User: The target is a DUF4304 domain-containing protein from Flavobacterium.

Target sequence: MKNITIKEYAQLQDASEYAILEFVKPANSFAGKSFTVNSMPFTNVKYCIRLIGNMNDWNTLCQLFTICFDIDDDAFWNARVKEYFQARQYIIQQFKNAVEIESKLFASQDKDAHLWKMAGSERLMPYNDLLPLINLGKMLGQYPQDLGRKPYVEIISLLAATKVQSEVEQDFLKLKK

Starting binder: SRRERERRIKKLRRKLNDAIEATEEPRDRAGRKRRRVPSGSEEAEQKAKIQRFLRAVLKFLRRKREELRELE

The two are predicted to dock like this:
């Protein structure tokens, strides 16, 4: 099969010869660039997690690749379809892993998360992304906006530290009753 | 019950040991990054604040680990 551009691939009426590329190994390489979720700005990671739910849309795919690989739209559309499928698998793998980490990190707060979902928490989704940064900003004397630009791994590590401190406090209260 | 209390203590001891190890790495990383930037810079001060916060969490966790030994 010919390694056509993503633009050419998106215009095909019959792309069936390319279907096998969905099974390629993930690769962290696209348009001469690479990325890791841990080094991405925290707010960019949160935005990409929201985008992952709509990877059937070319506008969404273009946003994901341009944010993750720090490229422009033209670099995305002119890249080759084989690179696209390898990098697409890497993006899926990385953000699924990030979602799993965050799910475990906030699991002990599930009753609060359930209440937000039951109350139509979709209107409050921006607050769900912002509340951890606001809380950290109070503790660290830093603006939430500045925290949101820091690498994901740094913010997740700080959030994990606050969670474990809270959990230990509660566990001791149960022992002392 | 006494058996339930003993299970809670054992689980909490393991959690404290794991939490201390998990907090030491990002504290050490913040220290390494702080040494790589100019002394007195805004970036160095931000790393110092992160380091101080993680040191406080470690002090808390280590104090609670000692308190747990006294409850056994």
């Amino acid at each position: 099969m010919k390694n056509i551009t993503i633009k050419e691939y998106a215009q095909l009426q019959d792309a069936s010869e390319y279907a096998i590329l969905e099974f390629v190994k993930p690769a962290n390489s696209f348009a001469g660039k690479s990325f890791t979720v841990n080094s991405m700005p925290f707010t960019n990671v949160k935005y990409c997690i929201r985008l992952i739910g709509n990877m059937n849309d070319w506008n969404t795919l273009c946003q994901l690749f341009t944010i993750c690989f720090d490229i422009d739209d033209d670099a995305f559309w002119n890249a080759r379809v084989k690179e696209y499928f390898q990098a697409r698998q890497y993006i899926i793998q990385q953000f699924k892993n990030a979602v799993e980490i965050e799910s475990k990190l906030f699991a002990s707060q599930d009753k609060d998360a359930h209440l937000w979902k039951m109350a139509g928490s979709e209107r409050l989704m921006p607050y769900n992304d912002l509340l951890p940064l606001i809380n950290l900003g109070k503790m660290l004397g830093q603006y939430p906006q500045d925290l949101g630009r820091k690498p994901y791994v740094e913010i997740i590590s700080l959030l994990a530290a606050t969670k474990v401190q809270s959990e230990v406090e509660q566990d001791f209260l149960k022992l002392k009753k | 019950s006494r058996r339930e209390r003993e299970r809670r203590i054992k689980k909490l001891r393991r959690k404290l040991n794991d939490a201390i190890e998990a907090t030491e790495e990002p504290r050490d990383r913040a220290g390494r990054k702080r040494r790589r930037v100019p002394s007195g810079s805004e970036e160095a001060e931000q790393k110092a604040k992160i380091q101080r916060f993680l040191r406080a969490v470690l002090k808390f966790l280590r104090r609670k680990r000692e308190e747990l030994r006294e409850l056994e």

Model: All structures and effects described here are a structural model's predictions, plausible but not verified by measurement.

User: What does the binder replacement I50Y do?

Model: I50, on helix 2, only grazes target L140 and L158. The replacement is predicted to be neutral, so the starting design remains the reference, the best so far and the basis of each new mutant. Tyrosine packs against target L140, L147, E154 and L158 and hydrogen-bonds to Q142, without a clear benefit.

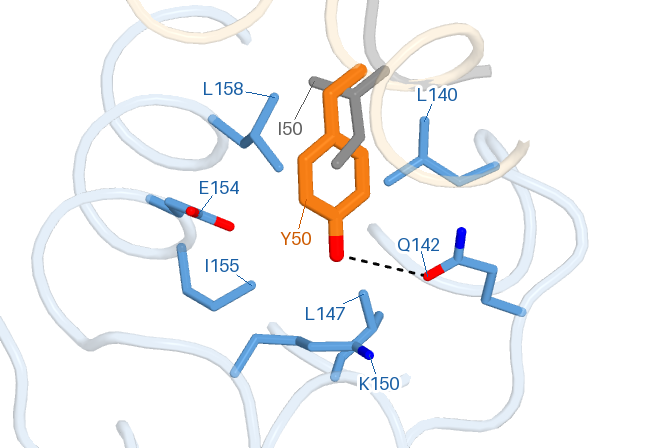
I50Y near target L140, Q142, E154 and L158, with the old side chain gray, the new one orange and target residues blue. Each close-up shows one of several predicted models, with close polar atoms joined by dashes; some don't hold up in repeat predictions, and the text doesn't count them.

User: And K49S+F53W+L71W, all on helix 2?

Model: K49 skims target L140 to Q142, F53 rests on M139, L140, L158 and T162, and L71 brushes F172. Predicted affinity is lower. S49 hydrogen-bonds to the target's L140 backbone, W53 adds A161, and W71 covers F172, L175 and K176. Binder E42 nears target D146, possibly causing repulsion, but no single replacement can be blamed.

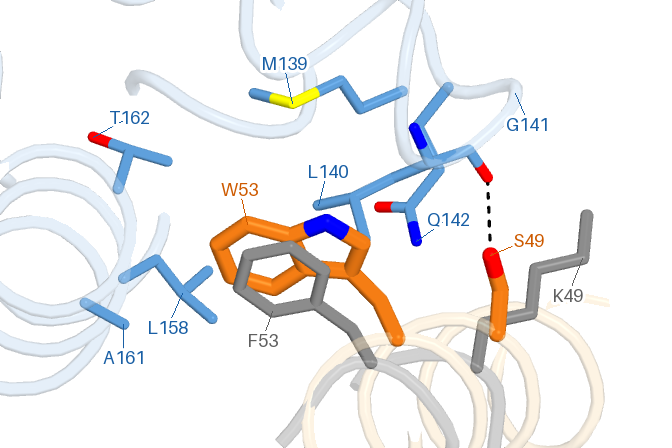
F53W and K49S beside target M139 to Q142, L158 and T162.

User: What about K49D+F60Y+K64L?

Model: K49 is peripheral, while further along helix 2, F60 lies against target Q165, V168 and E169, and K64 against V168 and F172. This is computed to be strongly unfavorable. No reliable binding pose emerges, leaving the cause open.

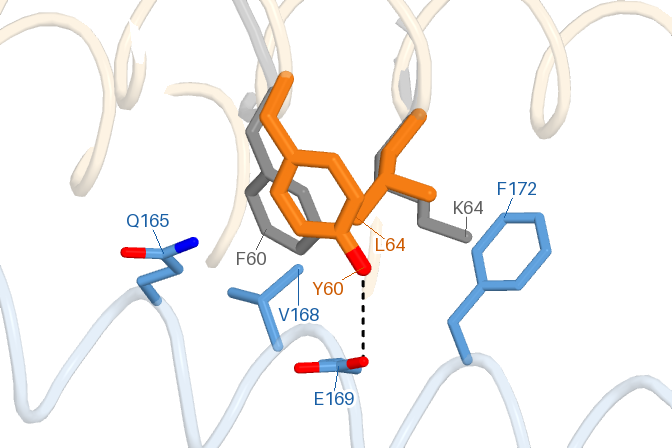
F60Y and K64L with target Q165, V168, E169 and F172.

User: How does R8V+A19V+L68Y fare?

Model: On helix 1, R8 grazes target K174 and L175 and A19 meets V164; on helix 2, L68 meets target F172. Predicted affinity is much lower, and the binder's placement is uncertain. Larger side chains at 19 or 68 may crowd the interface.

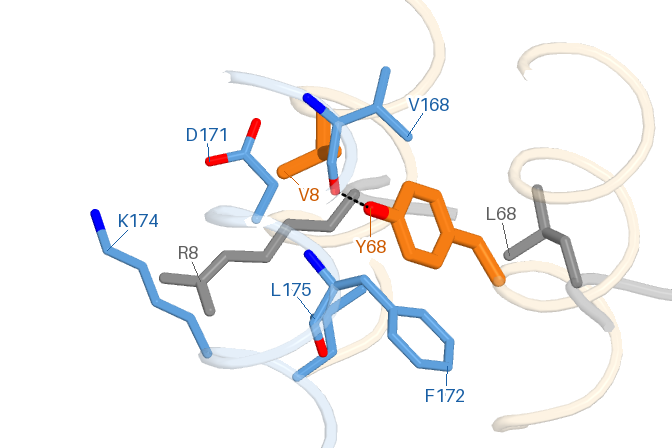
L68Y and R8V near target F172, K174 and L175.

User: And R8Y+F53W+L68V?

Model: R8 lies near target L175, F53 on the L140 and L158 patch, and L68 on F172. The combination is predicted to be very harmful, with no dependable pose. Both mutants containing W53 do poorly, though neither isolates it.

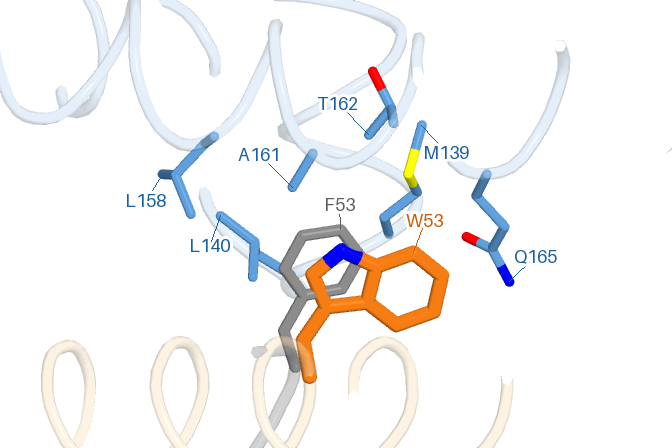
F53W overlaid on the reference pose, by target M139, L140, L158 and T162.

User: What happens with R5Y+K64I+E67M?

Model: R5, on helix 1, hydrogen-bonds to the target's L175 backbone, while K64 and E67 lean on target F172. The mutant is computed to be highly unfavorable. It cannot be placed reliably, so contacts offer no explanation.

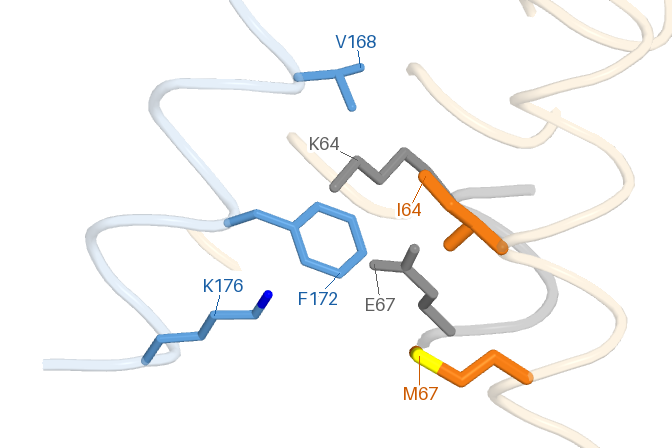
E67M and K64I overlaid on the reference pose, by target V168, F172 and K176.

User: What does F53N do alone?

Model: It removes the ring covering target M139, L140, L158 and T162. Predicted affinity drops. Asparagine scarcely reaches L140 and L158, and binder P26 and K33 lose their respective contacts with target S157 and E154. A small polar side chain probably cannot fill this hydrophobic patch.

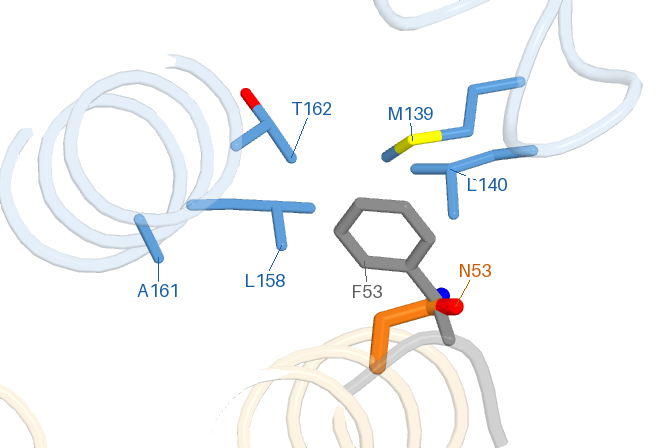
F53N facing target M139, L140, L158 and T162.

User: And L12E+F60H+L61P?

Model: L12, on helix 1, contacts target D171 and F172; F60 covers target V168, which L61 just reaches. This is predicted to be severely harmful, and no trustworthy pose results. Glutamate beside target D171 and proline within helix 2 are both plausible causes.

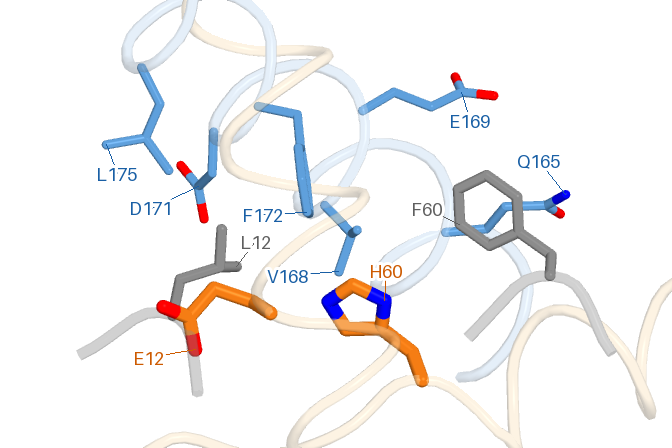
L12E and F60H overlaid on the reference pose, by target V168, D171 and F172.

User: How about L54D?

Model: L54, on helix 2, sits against target L158. The replacement is computed to be unfavorable. Aspartate hardly reaches L158, and contacts with target E154, S157 and V164 disappear, although binder E67 gains a salt bridge to target K176. A short, charged group likely suits the neighboring leucine poorly.

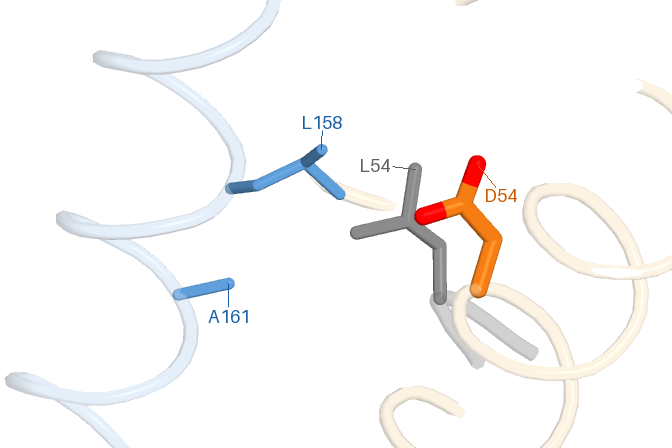
L54D beside target L158 and A161.

User: And L54Y?

Model: The same leucine on target L158 is replaced. Predicted affinity is higher, and this mutant becomes the reference. Tyrosine lies against target S157 and L158, hydrogen-bonding to S157 and the L158 backbone. Binder F53 gains target A161, while P26 leaves S157. The ring probably helps by extending the packing that aspartate lost.

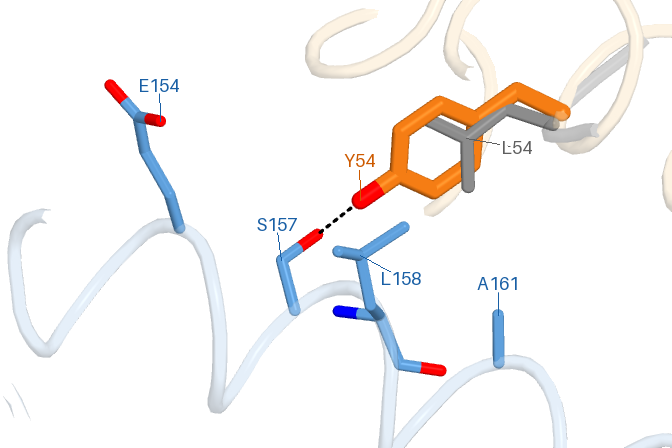
L54Y with target E154, S157, L158 and A161.

User: What does K49Y do to this reference?

Model: K49 only brushes target L140 and G141. The replacement is computed to be strongly unfavorable. Tyrosine makes little contact either, while binder A19 and V57 lose target V164 and A161. That suggests a shifted binder, but hardly explains so large an effect.

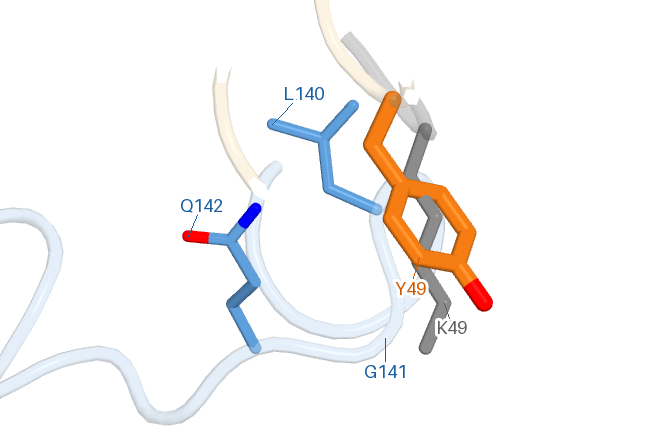
K49Y near target L140, G141 and Q142.

User: What about I50L+F60E+E67I?

Model: I50 skims target L140, Q142 and L158, F60 covers Q165, V168 and E169, and E67 meets F172. Predicted affinity falls sharply. The binder is modelled at a different site, where E60 forms a salt bridge with target R88. Swapping a ring for a negative charge near target E169 may disfavor the original site.

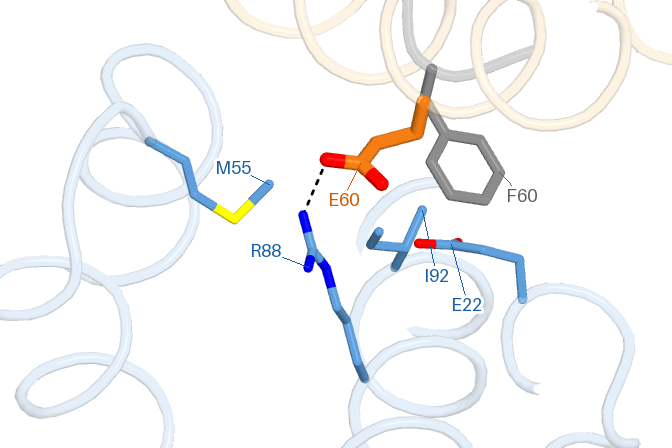
F60E with the reference binder overlaid on the new pose, by target E22, M55, R88 and I92.

User: And Y54W?

Model: Y54 packs against and hydrogen-bonds to target S157 and L158. The replacement is predicted to be harmless but no improvement, so Y54 stays. Tryptophan covers target S157, L158 and A161 without those hydrogen bonds, suggesting that broad packing can suffice here.

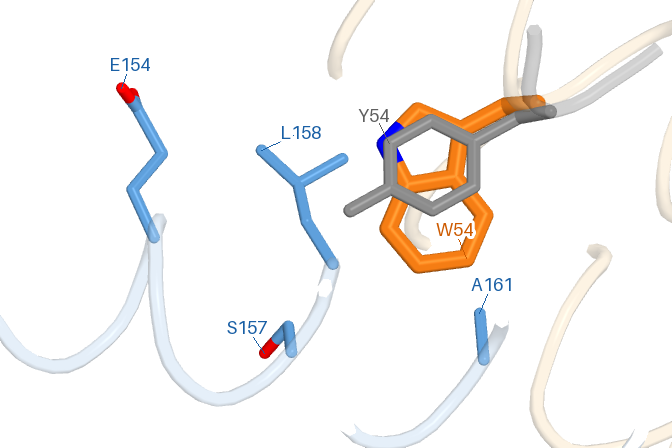
Y54W beside target S157, L158 and A161.

User: How does L16Y+K33R+Y54M fare?

Model: On helix 1, L16 touches target V168 and K33 forms a salt bridge with E154; Y54 covers target S157 and L158. Predicted affinity is far lower. Y16 adds target F172 and a hydrogen bond to D171, R33 has no stable partner, and M54 meets L158 and A161. Losing the salt bridge or ring may matter, as may altered packing at binder I9, L12 and A19.

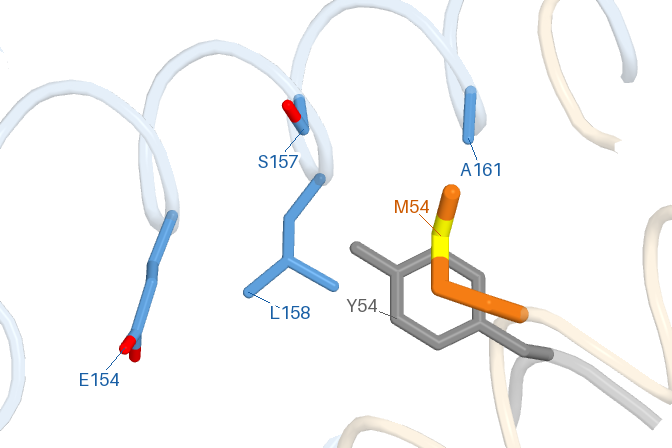
Y54M near target S157, L158 and A161.

User: And Q46N?

Model: Q46, on helix 2, rests against target loop residue Q142. Predicted affinity is about unchanged, and the reference stays. N46 keeps that contact and hydrogen-bonds to Q142 through its backbone, so a shorter amide seems tolerated.

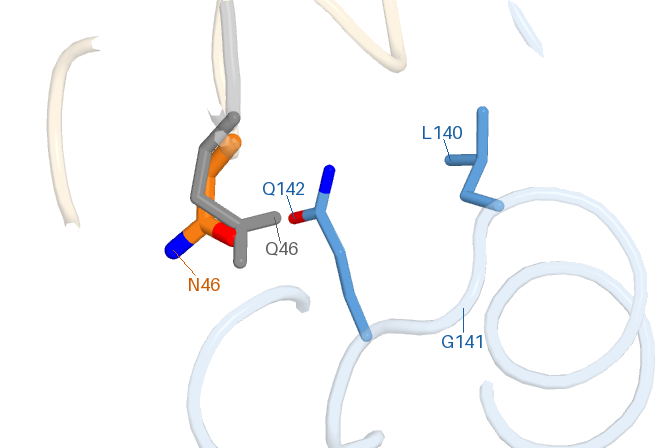
Q46N beside target L140, G141 and Q142.

User: What about R8V+F53Y+L61Y?

Model: In this reference, R8 contacts target L175, F53 covers L140, L158, A161 and T162, and L61 grazes V168. The mutant is predicted to be harmful. V8 scarcely reaches target L175, Y53 hydrogen-bonds to Q165 but leaves A161 and T162, and Y61 meets V164 and Q165. Lost packing, also at binder A19 and V57, may outweigh the gains.

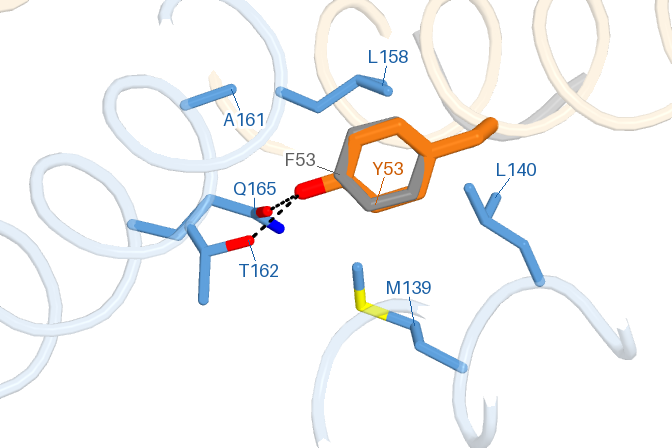
F53Y among target M139, L140, L158 and Q165.

User: And R8Y+Y54F+E67S?

Model: R8 lies on target L175, Y54 on S157 and L158, and E67 on F172. This is computed to be unfavorable. Y8 adds contacts with target D171 and K174, F54 keeps its packing without hydrogen bonds, and S67 largely releases F172. Since W54 managed without those bonds, the other replacements may contribute.

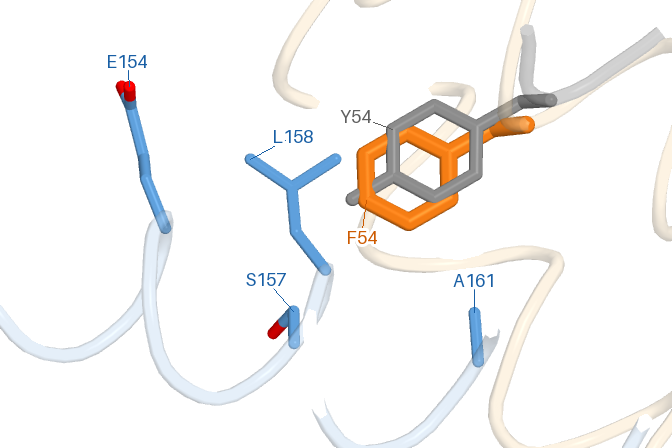
Y54F with target S157, L158 and A161.

User: What does R29H+K47Y+L71Y do?

Model: R29 on helix 1 and K47 on helix 2 have no stable partners in the reference, while L71 touches target F172. The combination is predicted to be helpful and becomes the reference. H29 and Y47 both pack against and hydrogen-bond to target E154, and Y71 spans F172, L175 and K176. Binder Q46 gains hydrogen bonds to target D146 and K150, while Y54 loses its bond to S157. Both ends of the interface probably benefit, though no replacement can be credited alone.

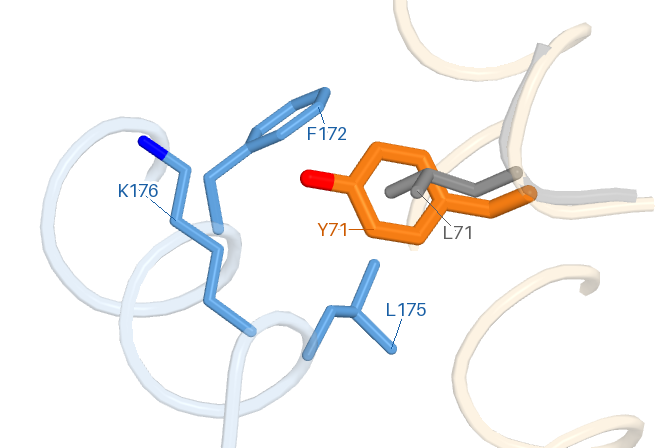
L71Y beside target F172, L175 and K176.

User: Which design is best overall?

Model: R29H+K47Y+L54Y+L71Y is computed to be far more favorable than the start, with a confidently predicted interface.

Its sequence: SRRERERRIKKLRRKLNDAIEATEEPRDHAGRKRRRVPSGSEEAEQYAKIQRFYRAVLKFLRRKREELREYE

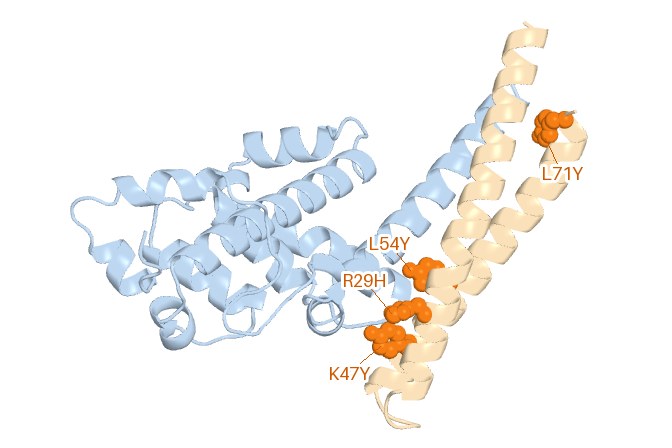
The final complex, with the target pale blue, the binder pale orange and side chains that differ from the start as orange spheres.

User: What does this target want from a binder?

Model: The predictions favor a large hydrophobic side chain at binder position 53, with phenylalanine covering target M139, L140, L158 and T162, and tyrosine or tryptophan at 54 over target S157 and L158. Single replacements support both choices. As a group, H29 and Y47 around target E154 and Y71 over target F172, L175 and K176 are also favored.

On less direct evidence, they favor keeping binder L12, L16, F60, K64, E67 and L68 around target V168 and F172. The best design also retains salt bridges from K15 to target E167 and D171, and from K33 to E154.

They disfavor small polar or charged residues at 53 and 54, tyrosine at 49, and every tested combination that alters F60, K64, E67 or L68. Extra contacts alone, as with I50Y, need not raise predicted affinity.